# A minibinder against a helical face of a DUF86 protein

A tyrosine near the C-terminus of the target, a DUF86 domain-containing protein from Fusobacteriaceae, offers a binder both an aromatic ring and a hydroxyl group. It belongs to a helical surface that mixes leucines with acidic and polar side chains. The binder is a 65-residue miniprotein. All structures and binding outcomes here are computed, not measured.

Target sequence: MSPNIANDLLYILSILESIGKLSEYTKGYSDAEEFFEVVNQMPFNASLSLLVNIGEASGKMSKELREKHVNIPWKTMKNFRNRVAYDYVNLNIFIISDVIKDKLPSILENLEDIVSVELNNKKFILEEYQDAYRQQVL

Starting binder: PPILTPWQTQYLMEILLKEAERKGNEEAAAATRRYLKEFREGRFTDDERQEFLNRFLDEWFRLMQ

Structure prediction before any mutation:
């Protein structure tokens, strides 16, 4: 079974959820150092996990979708996982804050546009999602 | 396919509301607003949430065709 566009919708929704949570966690903090220290670094560490999720879901996106929507920085997003997981020795909280505050909002808007475009192009066929779920439940 | 989280379910419904509004389909938009109100005010198990979403999507497809 080839990767299908219905899976891409689920990956996009996962990315959108992660961005939404990041926005909520950082709301009210303009200072990266202040955010880093809040609640024993728990919201900051959660933010790192959300960035990893964004990278993993981006890496699972079908080649077809990625090539159609080149305005999304797919390689950059995929690399969030590597930035958190492998080059973590001297974590730069200012770079993390910049990604969340300055990069993710436009990515969110562009992802929402993809959902609308691909629904109109019948690439995201929600009836197929419903059918697969109903078959599983029996 | 995996069950959508409550956040993902609501977000998908909000995207579909914007699509109905963009197309000027007020019947679909009004239905979507009614489903969103019920979803935000309710409490759902995972199975109940998926069945709720399925009922909404069935009506959405009917109204948007």
């Amino acid at each position: 079974m080839s990767p299908n566009i219905a899976n891409d919708l689920l990956y996009i929704l996962s990315i959108l959820e992660s961005i939404g949570k990041l926005s909520e966690y950082t709301k009210g903090y303009s200072d990266a150092e202040e955010f880093f220290e809040v609640v024993n670094q728990m919201p900051f560490n959660a933010s790192l996990s959300l960035l990893v999720n964004i990278g993993e879901a981006s890496g699972k996106m079908s080649k077809e979708l990625r090539e159609k929507h080149v305005n999304i920085p797919w390689k950059t997003m995929k690399n969030f996982r590597n930035r958190v997981a492998y080059d973590y020795v001297n974590l730069n909280i200012f770079i993390i804050s910049d990604v969340i505050k300055d990069k993710l909002p436009s990515i969110l808007e562009n992802l929402e546009d993809i959902v609308s475009v691909e629904l109109n192009n019948k690439k995201f066929i929600l009836e197929e999602y419903q059918d697969a779920y109903r078959q599983q439940v029996l | 396919p995996p069950i959508l989280t409550p956040w993902q379910t609501q977000y998908l419904m909000e995207i579909l509301l914007k699509e109905a509004e963009r197309k000027g389909n007020e019947e679909a938009a009004a239905a979507t607003r009614r489903y969103l109100k019920e979803f935000r005010e309710g409490r759902f198990t995972d199975d109940e949430r998926q069945e709720f979403l399925n009922r909404f999507l069935d009506e959405w497809f009917r109204l948007m065709q």

That tyrosine is target Y129, and it meets the binder's N-terminal loop and helix 3. Binder helix 1 runs past target L13, E17, E112 and N120. Each round edits the best design so far and is compared with it.

## The N-terminal loop and helix 3

Round 1, P2W/D58N, leaves predicted binding about the same. In the loop, W2 retains the proline's contacts with target L10 and Y129 and adds N7, but loses the backbone hydrogen bond to Y129. On helix 3, N58 still bonds to target Q130 and trades the salt bridge with R134 for a hydrogen bond. The starting design stays.

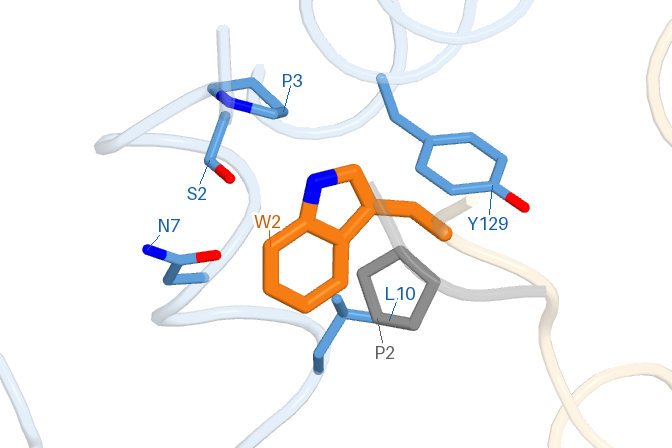
P2W near target N7, L10 and Y129, with the old side chain gray, the new one orange and target residues blue. These views use one predicted model apiece and draw its polar contacts as dashes; a bond that most other predictions lack is treated as absent in the text.

In round 2, L4N/E51R is predicted to bind worse and is dropped. Binder L4 rests against target L13 and Y129, while E51 only grazes Y133. The variant has no reliable placement. Putting an amide in a nonpolar contact is a plausible cost, though the arginine may contribute.

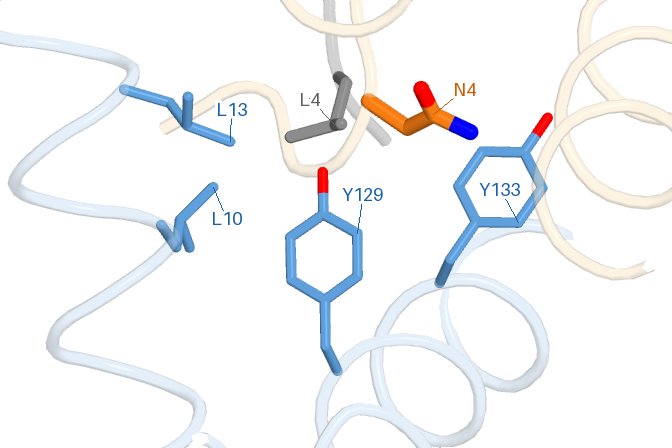
L4N with target L10, L13, Y129 and Y133.

Round 3 tries L57K alone, and predicted affinity decreases sharply. The helix 3 leucine lies against target L126 and Q130; with lysine, the model cannot place the binder with confidence. This spot probably favors a hydrocarbon side chain over a charge, and leucine stays.

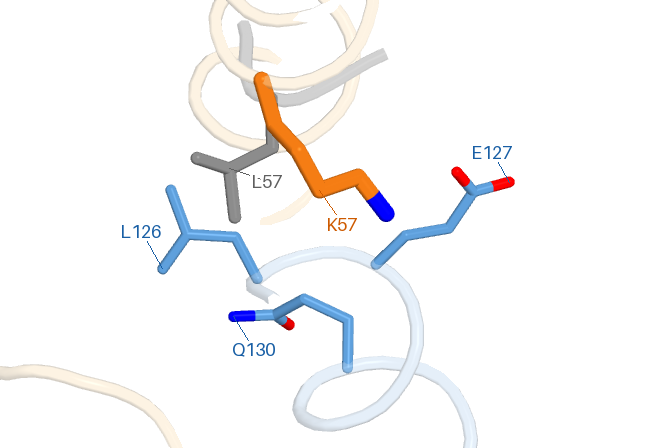
L57K with target L126, E127 and Q130.

## The surfaces around target E17 and Y133

Round 4, W7F/N54M, is predicted to improve binding and becomes the best design so far. On helix 1, F7 stays against target E17 and touches K21 in place of G20. On helix 3, N54 made only glancing contacts, whereas M54 nestles against target Y129, Q130 and Y133, with a backbone hydrogen bond involving Q130. A flexible, nonpolar chain suits aromatic neighbors, but neither edit is tested alone.

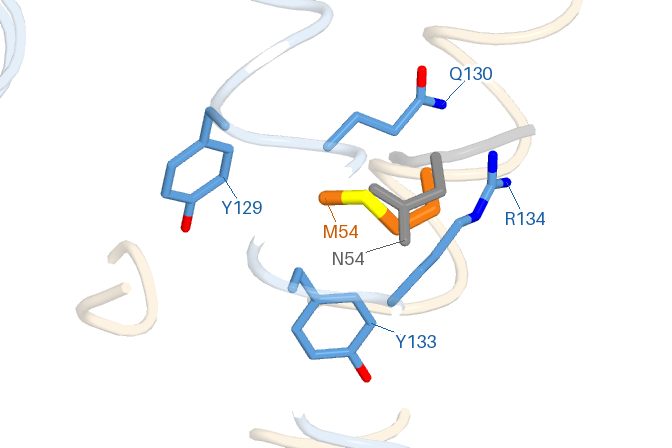
N54M with target Y129, Q130, Y133 and R134.

F7Y, in round 5, has a neutral predicted effect. The ring keeps target E17 but leaves K21, and binder T5 loses its hold on E17. Binder L4 and L12 gain contacts with target leucines, which may compensate. Phenylalanine is retained.

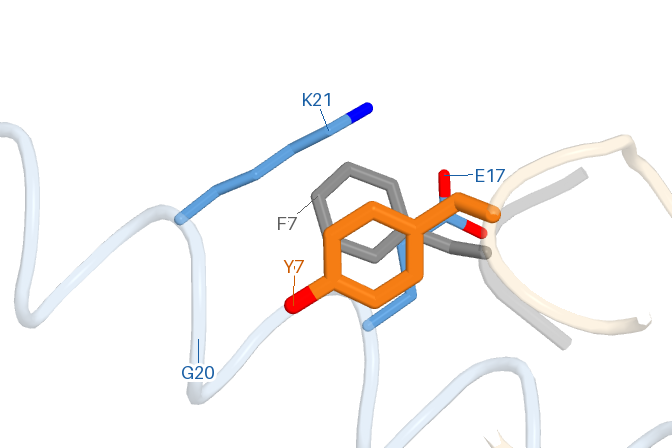
F7Y with target E17, G20 and K21.

Round 6 brings I15Y/M54E, which is predicted to bind far worse and is discarded. Binder I15, on helix 1, sits against target E112 and V115, and M54 covers the two tyrosines. The variant finds no dependable position. A bulky ring might crowd the first site, and a carboxylate might suit the second poorly.

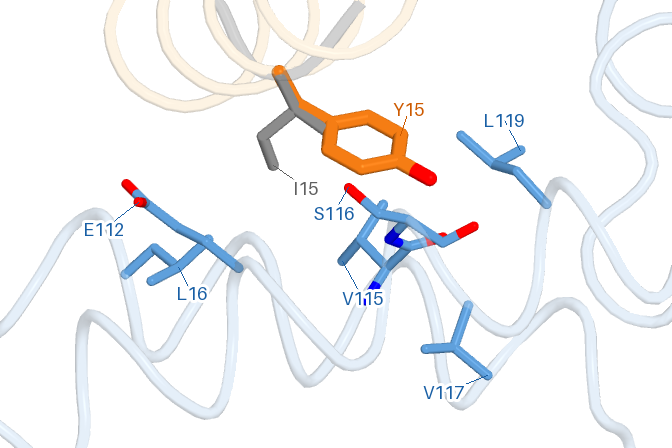
I15Y, laid onto the earlier design's pose, near target E112, V115 and S116.

With L4Y/K18Y in round 7, predicted affinity is essentially unchanged, and neither edit is kept. Binder Y4 preserves the contacts with target L13 and Y129 and adds L10, suggesting room for a ring. Position 18, on helix 1, remains peripheral, brushing target S116 instead of E112.

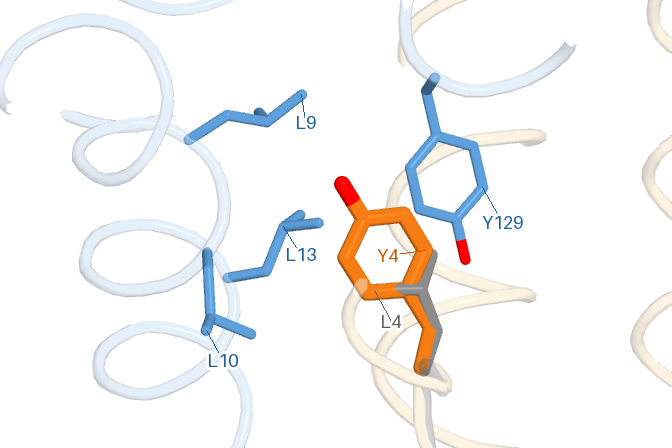
L4Y with target L9, L10, L13 and Y129.

## Target Y129 and the polar edge at S116

Round 8, Q50E/L53A, is predicted to impair binding severely and is set aside. On helix 3, Q50 hydrogen-bonds to target Y129 and leans on Y133; E50 merely skims Y133. A53 gives up the leucine's faint contact with Y129. Binder P1 and P2 also lose interactions with Y129, so the pair appears to loosen the arrangement around this tyrosine.

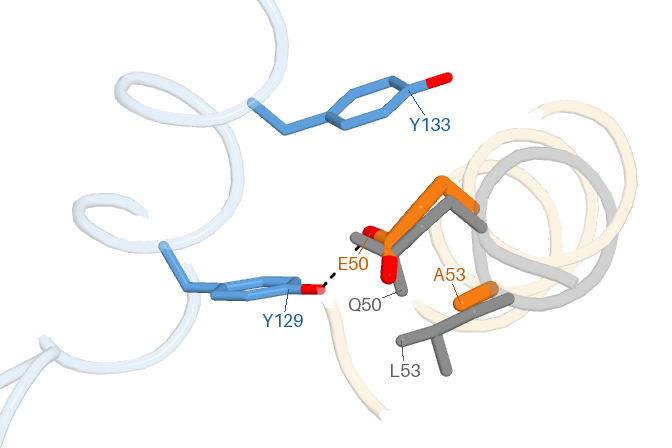
Q50E/L53A with target Y129 and Y133.

For round 9, E19H/Q50M, the predicted effect is positive, and both edits are carried forward. Binder M50 replaces the hydrogen bond to target Y129 with nonpolar contact across Y129 and Y133. On helix 1, H19 lies against target N120 and bonds to S116, where E19 bonded to N120. Nearby, binder R22 gains a salt bridge with target D113 and a hydrogen bond to S116. Either end of the interface could supply the gain.

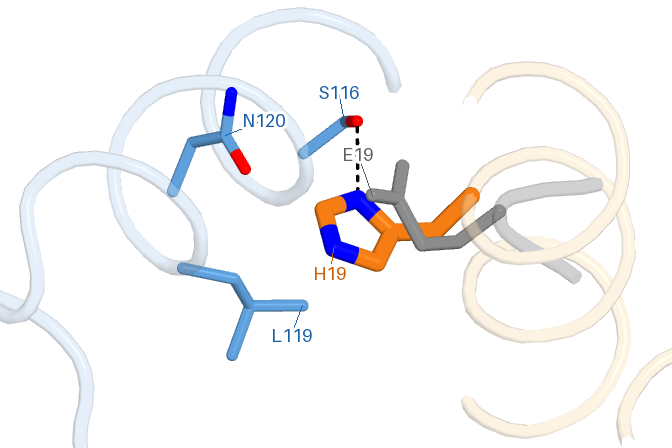
E19H with target S116, L119 and N120.

In round 10, Q8R/D58A lowers predicted affinity greatly and is rejected. On helix 1, R8 keeps target L13 and turns the hydrogen bond with E17 into a salt bridge. A58 loses both target Q130 and R134, the binder shifts, and P1 leaves the target tyrosines. Since asparagine at 58 was tolerated in round 1, hydrogen bonding there may matter more than charge, though R8 could also be responsible.

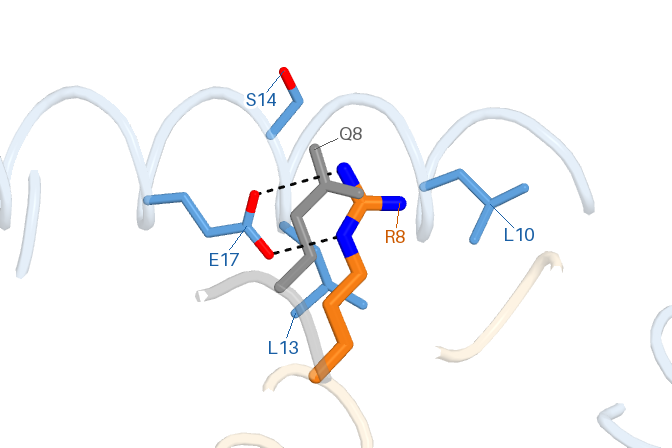
Q8R with target L10, L13, S14 and E17.

Round 11's F7L/M50W is predicted to bind much worse and goes no further. Binder L7 keeps target E17 but loses K21. W50 sits against target L126 and Q130 instead of Y129 and Y133, as the binder moves to a different position. The indole may be too large for the methionine's place.

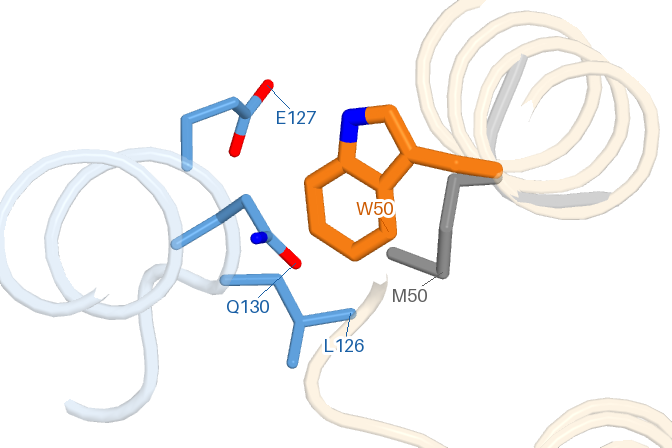
M50W near target L126, E127 and Q130, with the old binder laid onto the new pose.

The predicted effect of P2V/H19Q in round 12 is negative, so P2 and H19 remain. Binder V2 keeps the backbone bond to target Y129 but loses L10. Q19 only brushes target S116 and N120, and binder R22 also loses its bond to S116. Both sites give up contacts, and their shares cannot be separated.

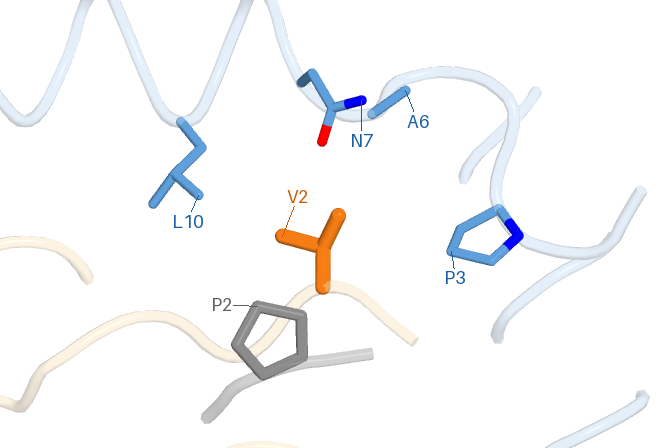
P2V with target P3, A6, N7 and L10.

## The region around target L126 and Q130

Round 13, M54A/F61Y, is predicted to impair binding and is not adopted. Binder A54 is too short to do more than graze target Y129, Q130 and Y133. On helix 3, F61 rests on target L126 and E127; Y61 keeps L126, reaches L119 and K122, and hydrogen-bonds to the L119 backbone. These additions may fail to repay the lost methionine surface.

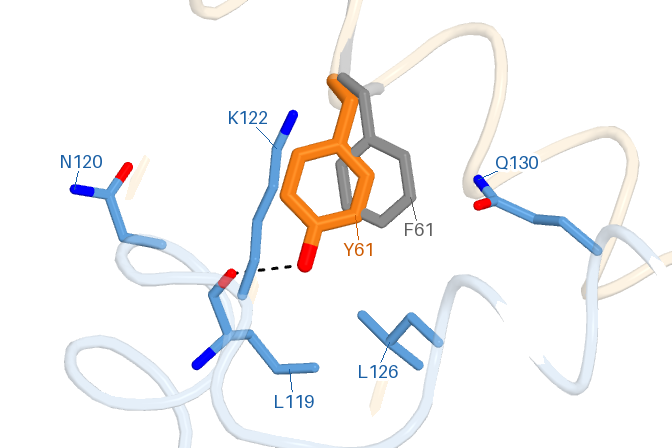
F61Y near target L119, K122 and L126, with the old binder laid onto the new pose.

In round 14, I15T/L57Q brings a large drop in predicted affinity and is dropped. Binder T15 keeps target E112 but loses V115. Q57 moves from target Q130 to L119 and L126, bonding to the L126 backbone as the binder repositions. Both edits make a nonpolar contact polar, and the result at 57 is consistent with round 3.

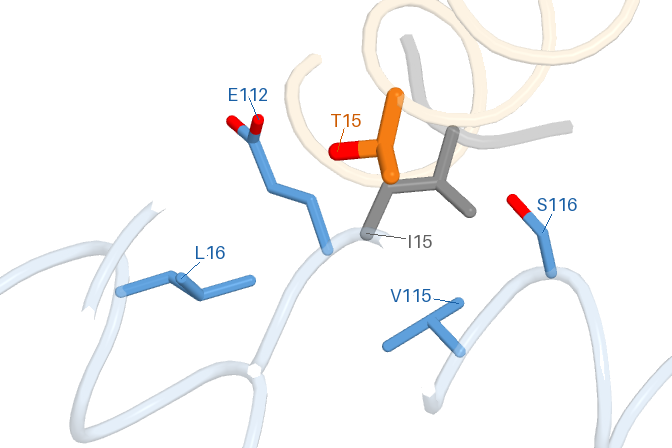
I15T with target L16, E112, V115 and S116.

T5H/F61L, in round 15, is predicted to bind far worse and is left behind. In the loop, T5 touches and hydrogen-bonds to target E17, while H5 finds no lasting partner. L61 leaves target L126 and E127 and only skims L119 and N120. The binder is displaced, perhaps because widely separated supports weaken together.

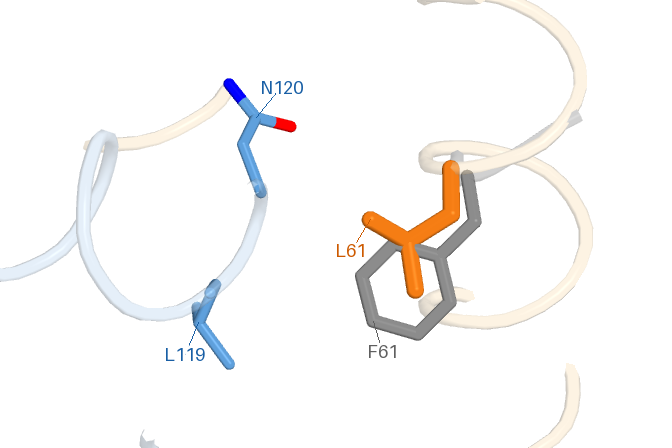
F61L near target L119 and N120, with the old binder laid onto the new pose.

Round 16 tests M50V/M54E, with a strongly negative predicted effect. In a shifted complex, binder V50 contacts target Q130 and Y133 but loses Y129. E54 forms a salt bridge with target R134, yet loses Y133 and approaches the like charge of D131. The new ion pair seems a poor exchange for covering the tyrosines, and both methionines stay.

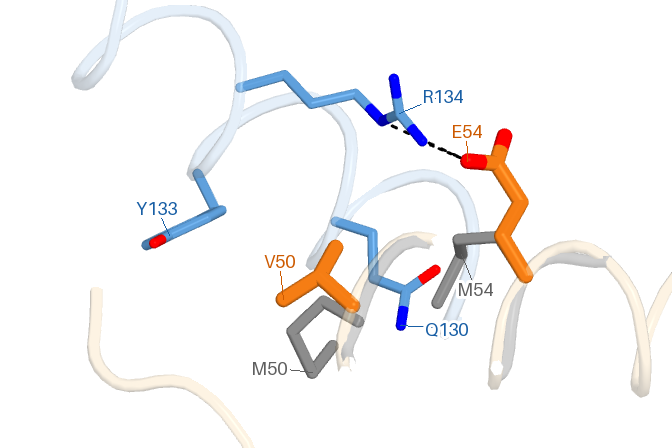
M50V/M54E near target Q130, Y133 and R134, with the old binder laid onto the new pose.

## Helix 1 along target L13 and L16

In round 17, Y11P/M54F is predicted to impair binding greatly and is discarded. Binder Y11 lies against target L16, and M54 against Q130 and Y133. No trustworthy complex emerges for the variant. Proline lacks the backbone NH that a helix uses and may distort helix 1, so the result says little about phenylalanine at 54.

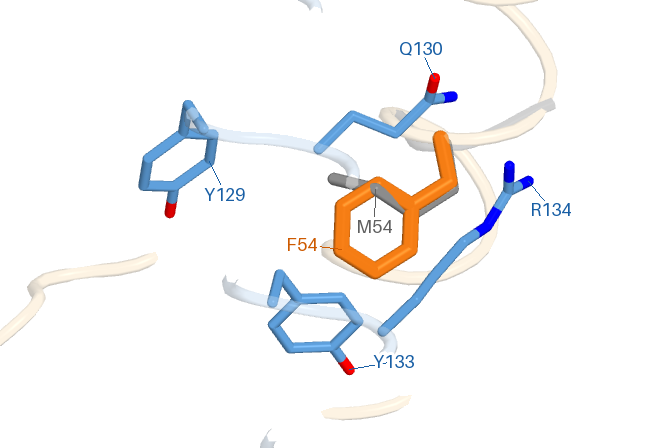
M54F, laid onto the earlier design's pose, near target Y129, Q130, Y133 and R134.

Round 18, Y11K, is predicted to bind better and becomes the best design so far. Lysine keeps the contact with target L16 and adds a salt bridge to E112. Binder F7 also moves from target K21 onto L16 and G20. The gain belongs to this one edit, probably because lysine offers a hydrocarbon stem to the leucine and a charged tip to the glutamate.

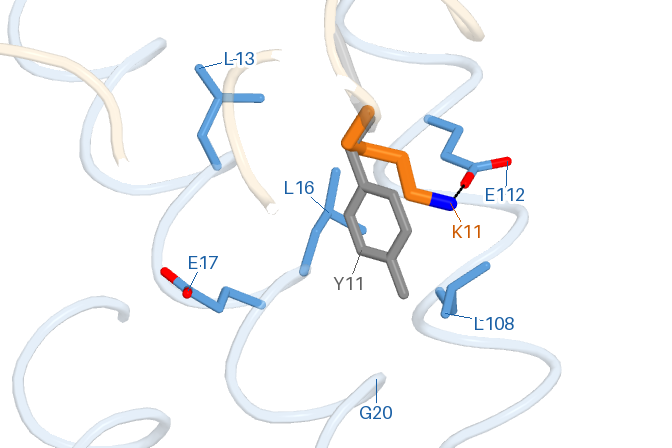
Y11K with target L13, L16, E17 and E112.

With L12I/L57I in round 19, predicted affinity decreases, and both leucines are retained. On helix 1, I12 engages target L13 and L126, where leucine only grazed L13. I57 exchanges target Q130 for L126. The binder shifts, with P1 losing target Y133 and Q136, and P2 its bond to Y129. Branching nearer the backbone may alter the fit, but the contacts give no clear cause.

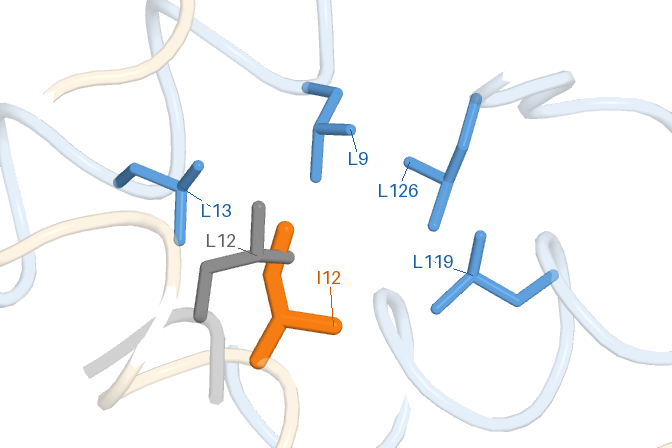
L12I with target L9, L13, L119 and L126.

## What this surface asks of a binder

The best design overall comes from round 18. It carries W7F/Y11K/E19H/Q50M/N54M and is predicted to bind far better than the start, with a confidently modelled interface.

Final binder: PPILTPFQTQKLMEILLKHAERKGNEEAAAATRRYLKEFREGRFTDDERMEFLMRFLDEWFRLMQ

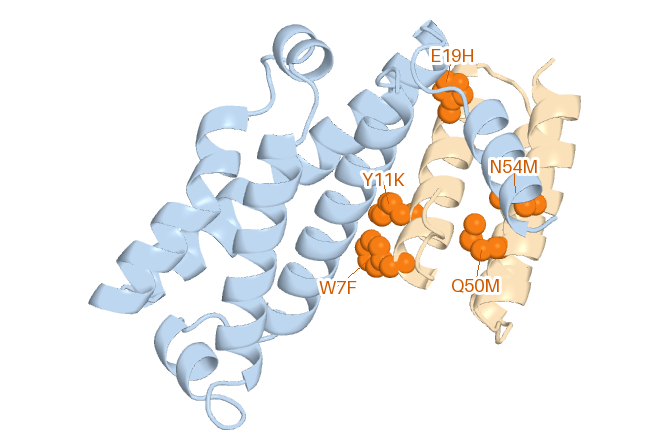
The final complex, with the target pale blue, the binder pale orange and side chains that differ from the start as orange spheres.

The predictions favor nonpolar cover for target Y129 and Y133, supplied by flexible methionines at binder positions 50 and 54 and by the loop's P1, P2 and L4. Further along helix 3, they favor leucine at 57, hydrogen bonding from 58 to target Q130 and R134, and phenylalanine at 61 against target L126.

On the helix 1 side, the favored binder meets target E17 with polar T5 and Q8 and an aromatic ring at 7. Lysine at 11 spans target L16 and E112, isoleucine at 15 covers target V115, and H19 and R22 engage target S116, with R22 also pairing with D113.

The clearest thing to avoid is lysine at 57. Evidence from paired edits also weighs against acids at 50 or 54, shortening those methionines, tryptophan at 50, proline within helix 1, and removing the polar groups at 58. An added salt bridge appears useful when it preserves the surrounding fit, as at binder position 11.